# Fitting a nanobody to a Pseudomonas DUF1311 protein

The starting design is a 114-residue nanobody with no reliably predicted way of sitting on its target, a DUF1311 domain-containing protein from the Pseudomonas aeruginosa group.

Target sequence: MRRLFGLLFLCATANAAEPTFIQKLDGLAAQCAVDGSRKYTEAELALRDHGESSKQYKAALGDAYTAASSCVQVSLPKGRDALRSEALKSPNLKERLADAYAAWVGYMDWLKTPHSWADDGAQKSAYETARNRLQAEIDIQ

Starting nanobody: DVQLQESGGGLVQAGGSLRLSCAASGSILSFALVGWWRQAPGKEREFVARIFSDGFTQLADSVKGRFTISIDSAENTLALQMNRLKPEDTAVYYCFAFRLGLYWGQGTQVTVSS

This is the structural model for those sequences.
Amino acid sequence: MRRLFGLLFLCATANAAEPTFIQKLDGLAAQCAVDGSRKYTEAELALRDHGESSKQYKAALGDAYTAASSCVQVSLPKGRDALRSEALKSPNLKERLADAYAAWVGYMDWLKTPHSWADDGAQKSAYETARNRLQAEIDIQ
Amino acid sequence: DVQLQESGGGLVQAGGSLRLSCAASGSILSFALVGWWRQAPGKEREFVARIFSDGFTQLADSVKGRFTISIDSAENTLALQMNRLKPEDTAVYYCFAFRLGLYWGQGTQVTVSS
């Protein structure tokens, strides 16, 4: 007897599932992107209303950088702990895991400053490539 | 660029239910994760729920057991089923999507009267 209809693929995540290594890294990055984005919107308004040299704009930029940097600082150890745990579980994936983590660290650093979310930053692209390569290695296991 | 559009907000009495929807201009399953944040008057935006492309979900403690997040891949929409609503759930609810960048919808107002 099924507890949830037609959701075994989706239900694996509902009650007992843990996030994958890639999901942990993506989730931490998304949180830090959110923490920064509201403050950078305030900075954009201050730039428009008061100008680039204004105290209001410089303060808003500082607040935005502080919010994003604080999130990154708290998140980096969590990503490292996830790497260590996953490497112990899957030693044959150690190099791909380390590559994805290293690229993720660069991507997290990139998130500290404002970017258009459509921008193709080198750190953004490097993380996408490394995590996709890791996922491909996971899929052939 | 990706566009997200929320719908389904409105006024409801405490204990009632609402279902929010978010339509995406691109494939919703192409994102690493999609979800909902909310912002009450005078407060910072707070996390509500998110779902990853493989169906793994995470909800804020304040809404666990009352809210359900899901993707309808055929309709290319994200949904938030909100049951047993409380006045403290009153907020603007924002759809968001994340794939190496962050995309926000315009928001939909949810008002829960006591």

All structures and binding effects here are computed predictions, not experimental observations. Residues are numbered sequentially along each chain, without an antibody numbering scheme. Each variant is made from, and compared with, the best design so far, called the incumbent.

## 1. F98W

What happens when F98W enlarges an aromatic side chain in the binder's CDR3? The substitution is predicted to stabilize the complex greatly. The nanobody now takes up a defined position, with W98 lying against target A29, A30, A33 and Y107. Small alanine side chains leave a shallow, nonpolar patch on a helix, and the broad indole plausibly covers it better than a phenyl ring. This variant becomes the incumbent.

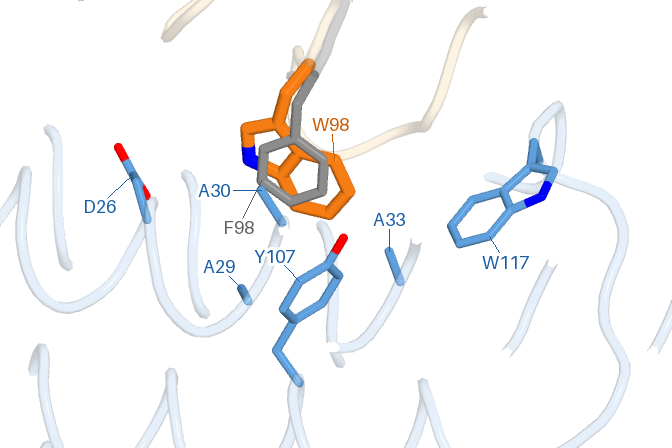
F98W is shown with the old side chain in gray, the new one in orange, and target D26, A29, A30, A33, Y107 and W117 in blue. Each close-up shows one of several predicted models, with close polar atoms joined by dashes; some don't hold up in repeat predictions, and the text doesn't count them.

## 2. L33F and R50T

How does the binder respond to L33F in CDR1 together with R50T in CDR2? Strong destabilization is predicted, and neither is kept. In the incumbent, L33 touches target A30, while R50 rests on target G27 and hydrogen-bonds to its backbone. The variant cannot be placed reliably. Threonine may be too short to reach that backbone, or phenylalanine may crowd the helix, but the effects cannot be separated.

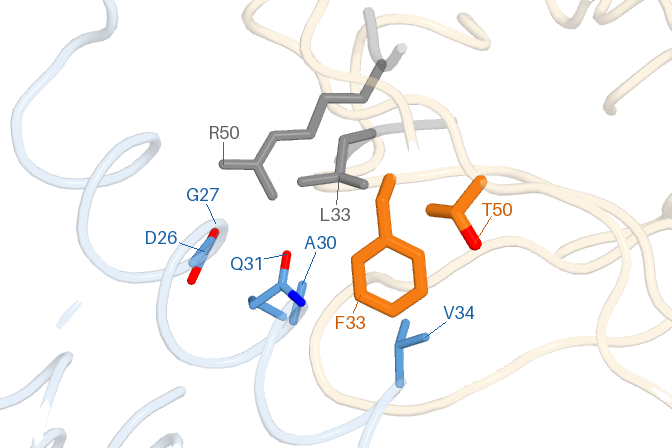
Binder substitutions L33F and R50T appear with target D26, G27, A30, Q31 and V34.

## 3. F52M

What does F52M, exchanging a CDR2 ring for a flexible chain, do? It is predicted to destabilize the complex severely, so the incumbent stands. Binder F52 lies against target Q23, whereas the methionine variant has no dependable placement. Both side chains are nonpolar, which suggests that the ring's flat, rigid shape contributes something beyond hydrophobicity.

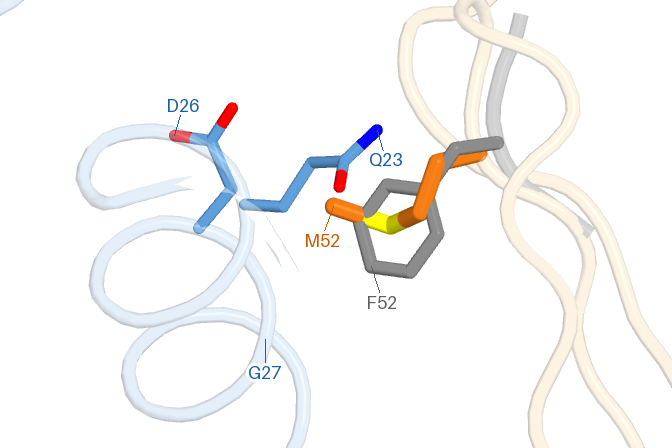
F52M is overlaid on the incumbent's pose beside target Q23, D26 and G27.

## 4. L29S and G55E

Does it matter if CDR1 takes L29S and CDR2 takes G55E? Together they are predicted to destabilize the complex, and both are dropped. Neither position touches the target consistently, before or after, although binder L102 loses its contact with target W117 elsewhere. The local contacts do not explain this result.

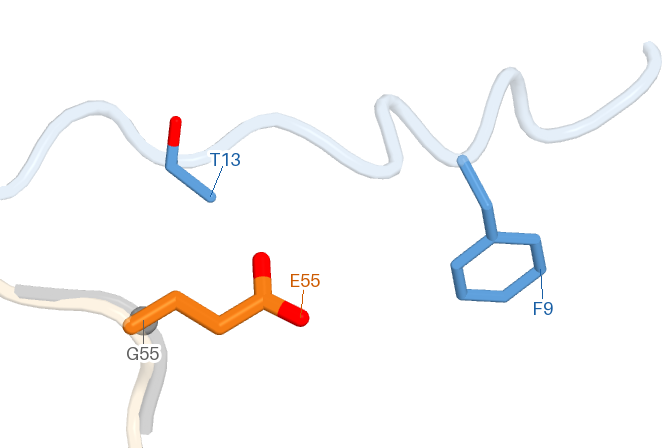
Binder substitution G55E is drawn with target F9 and T13.

## 5. F52D

What if F52D puts a negative charge in CDR2? The prediction is a much less stable complex, and F52 stays. The ring that meets target Q23 is removed, and no clear binding position remains. Aspartate offers little packing surface and is costly to strip of water; repulsion from target D26 could add to that cost.

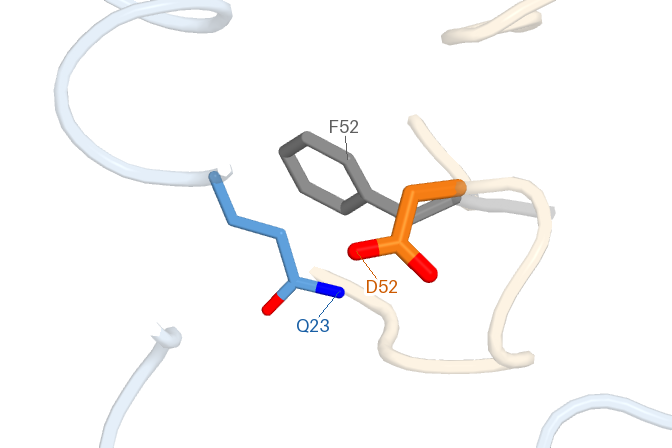
F52D is superimposed on the incumbent's pose next to target Q23.

## 6. A32S

What comes of adding a hydroxyl to CDR1 through A32S? Predicted stability is essentially unchanged, so the incumbent keeps alanine. Binder A32 only grazes target D26 and R131. S32 forms a hydrogen bond to R131, but the salt bridge between binder E44 and target R38 disappears. The gain and loss may offset each other, which is a reason to inspect the whole interface.

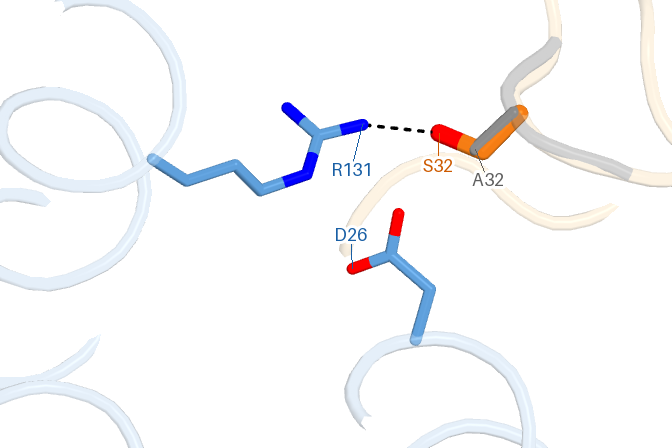
Binder substitution A32S is shown near target D26 and R131.

## 7. L102Y

How does the larger side chain of L102Y fare in CDR3? It is predicted to destabilize the complex sharply and is discarded. Binder L102 nestles against target A33 and V34 on a helix and W117 on a loop. With tyrosine, the nanobody's position becomes uncertain. A long, rigid ring with a polar tip may not fit this nonpolar space.

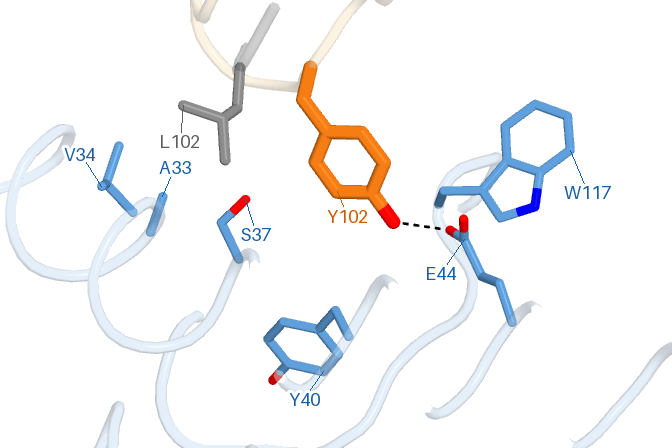
L102Y appears among target A33, V34, S37, Y40, E44 and W117.

## 8. L100Y

And what of the same exchange nearby in CDR3, L100Y? This one is predicted to stabilize the complex and joins F98W in the incumbent. Binder L100 contacts target Y107, K124, Y127 and E128, and its backbone hydrogen-bonds to Y107 and K124. Y100 lies against Y127 and E128 and adds a hydrogen bond to target R131. Combining a ring with a hydroxyl seems to suit this partly charged surface, even though binder L102 loses touch with target W117.

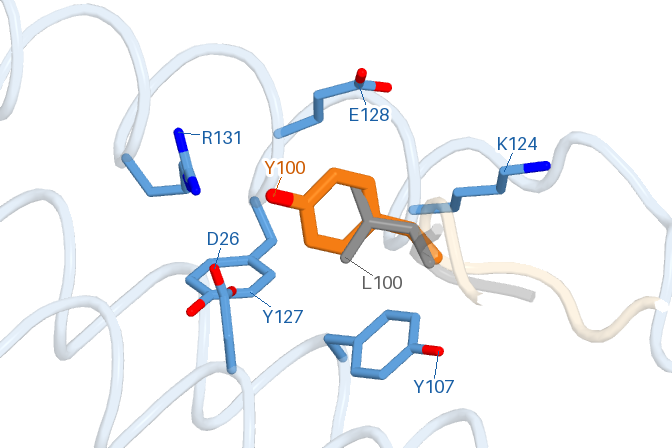
L100Y is drawn with target D26, Y107, K124, Y127, E128 and R131.

## 9. G101F

What follows when G101F gives the neighboring CDR3 position a side chain? A large destabilization is predicted, and glycine remains. Binder G101 only brushes target Y107 and W117, yet the variant has no convincing placement. Light contact need not mean spare room: the loop may require glycine's small size or its unusual backbone freedom.

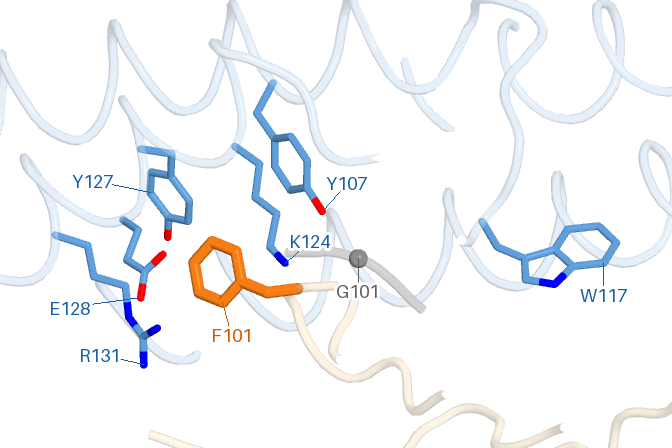
G101F is shown with target Y107, W117, K124, Y127, E128 and R131.

## 10. Y103N

What is the effect of Y103N, a smaller polar residue at the end of CDR3? It is predicted to destabilize the complex greatly, leaving the incumbent in place. Binder Y103 has no persistent target contact, so contacts do not explain why the variant lacks a defined pose. The ring might support the shape of CDR3 from within the nanobody.

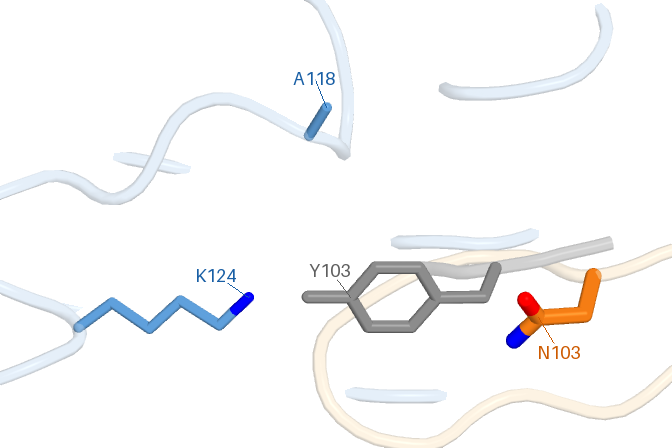
Binder substitution Y103N appears with target A118 and K124.

## 11. A32V and Y100S

How do A32V in CDR1 and Y100S in CDR3 work together? The pair is predicted to be strongly destabilizing and is not retained. Binder A32 scarcely meets target D26 and R131, while binder Y100 rests on target Y127 and E128 and hydrogen-bonds to R131. The variant has no reliable pose. Serine probably lacks the necessary surface and reach, though crowding by valine could also contribute.

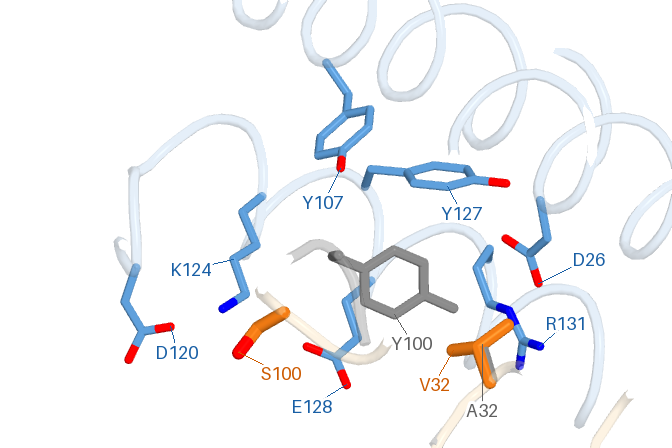
Y100S and A32V are laid onto the incumbent's pose, with target residues including D26, Y107, Y127, E128 and R131.

## 12. F52N and L102N

What happens with asparagine in both CDR2 and CDR3, through F52N and L102N? These substitutions are predicted to destabilize the complex, and the incumbent holds. Binder position 52 trades packing against target Q23 for a hydrogen bond to Q31. Position 102 gives up target A33 and V34 and finds no lasting partner.

The nanobody also shifts. Its A32 and L33 gain contact with target D26 and V34, respectively, and its S53 hydrogen-bonds to the backbone of Q23. Meanwhile, binder W37 leaves target Q31, and binder R50 loses its packing and hydrogen bond at target G27. The new contacts apparently do not repay those lost.

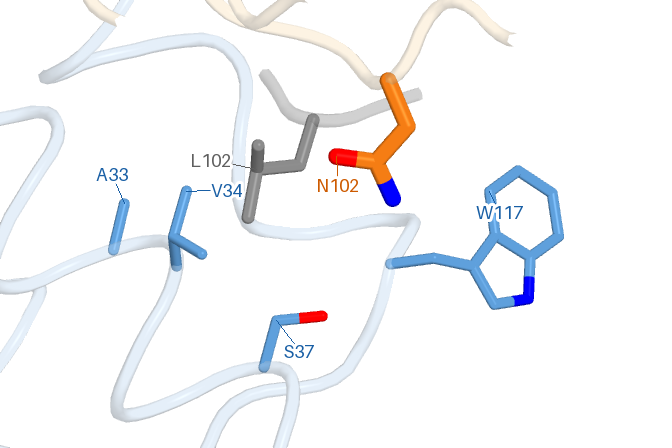
L102N is drawn beside target A33, V34, S37 and W117.

## 13. L33I and F56Y

Do L33I in CDR1 and F56Y in CDR2 make a difference? They are predicted to stabilize the complex, and both pass into the incumbent. Binder position 33 moves its contact from target A30 to D26. Binder F56 touches target A17, E18, P19 and Q23, and Y56 retains P19 and Q23. Elsewhere, binder R99 gains a salt bridge to target E128. A subtle reseating may underlie the benefit, but neither substitution can be credited alone.

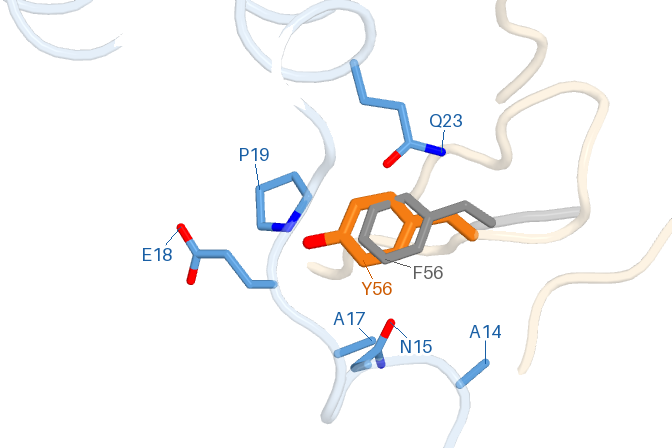
F56Y appears with target A14, N15, A17, E18, P19 and Q23.

## 14. G101M and L102E

What results from changing adjacent CDR3 residues with G101M and L102E? The complex is predicted to be heavily destabilized, so both are set aside. In the incumbent, G101 lightly touches target W117 and K124, and L102 sits against target A33 and V34. The variant's placement is unresolved. Methionine may disturb the loop, as phenylalanine might at that position, while glutamate would bring charge to a nonpolar patch.

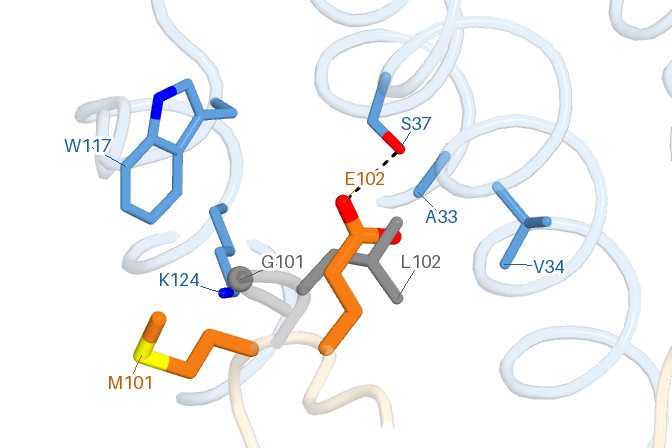
L102E and G101M are shown with target A33, V34, S37, W117 and K124.

## 15. Y100Q

How does an amide compare with the CDR3 phenol in Y100Q? Glutamine is predicted to destabilize the complex greatly, and tyrosine is kept. In this incumbent, Y100 lies along target K124, Y127 and E128, hydrogen-bonding to R131 and, through its own backbone, to Y107. No trustworthy pose emerges with Q100. Since glutamine can also form hydrogen bonds, and leucine supports a defined pose here, nonpolar bulk seems to matter.

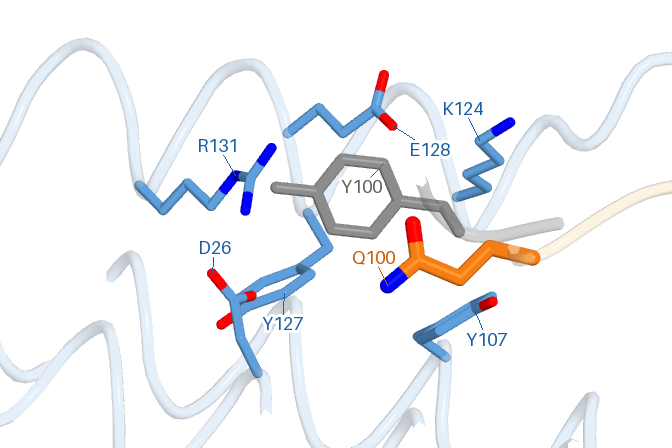
Y100Q is drawn among target D26, Y107, K124, Y127, E128 and R131.

## 16. F52W and L102V

What if F52W enlarges the CDR2 ring while L102V shortens a CDR3 side chain? The combination is predicted to stabilize the complex and becomes the incumbent. Binder W52 preserves the phenylalanine's contacts with target Q23 and G27 and adds a hydrogen bond to the Q23 backbone, which an indole NH can donate. Binder V102 keeps target A33 and V34, adds S37, and forms a backbone-to-backbone hydrogen bond with target W117.

Beyond these sites, binder W37 leaves target Q31 for R38, binder W104 also meets R38, and binder F96 reaches target V34. The shorter valine may let this face settle closer, although its contribution cannot be separated from the tryptophan's.

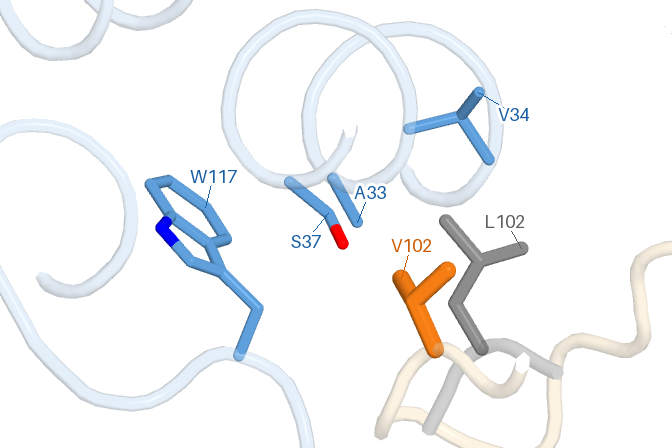
L102V appears beside target A33, V34, S37 and W117.

## What this target wants from a binder

The best design overall carries L33I, F52W, F56Y, F98W, L100Y and L102V. It has a confidently modelled interface and is predicted to form a far more stable complex than the starting nanobody.

Final sequence: DVQLQESGGGLVQAGGSLRLSCAASGSILSFAIVGWWRQAPGKEREFVARIWSDGYTQLADSVKGRFTISIDSAENTLALQMNRLKPEDTAVYYCFAWRYGVYWGQGTQVTVSS

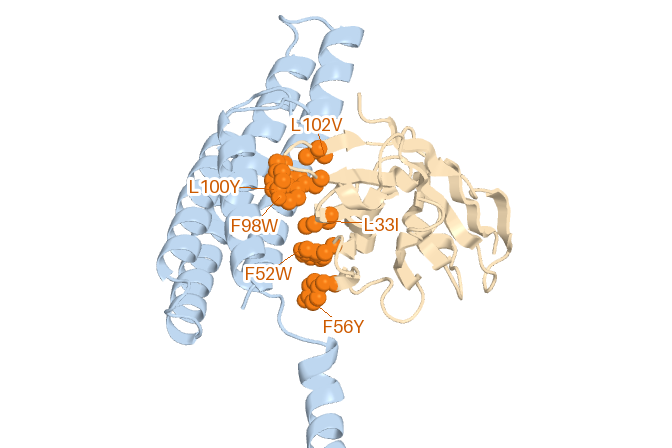
The whole final complex is shown with the target in pale blue, the binder in pale orange, and side chains that differ from the start as orange spheres.

The predictions favor a CDR3 with tryptophan at 98, covering target A29, A30 and Y107, and tyrosine at 100, lying along target K124, Y127 and E128 and bonding to R131. Each is supported by a single-substitution variant. Paired substitutions support a compact aliphatic residue at binder 102 against target A33 and V34, tryptophan at 52 over target Q23 and G27, isoleucine at 33 beside target D26, and tyrosine at 56 against target P19.

Around these positions, the modelled interface uses binder R50 at the target G27 backbone and binder R99 opposite target E128. The framework takes part too: its W37 and W104 cover target V34 and R38, and its E44 forms salt bridges with target R38 and K39.

The predictions also favor keeping binder G101 and Y103, despite their sparse contacts. They disfavor methionine or aspartate at 52, glutamine at 100 and tyrosine at 102. With less certainty, because the evidence comes from pairs, they also argue against serine at 100, a polar or charged residue at 102, and shortening R50.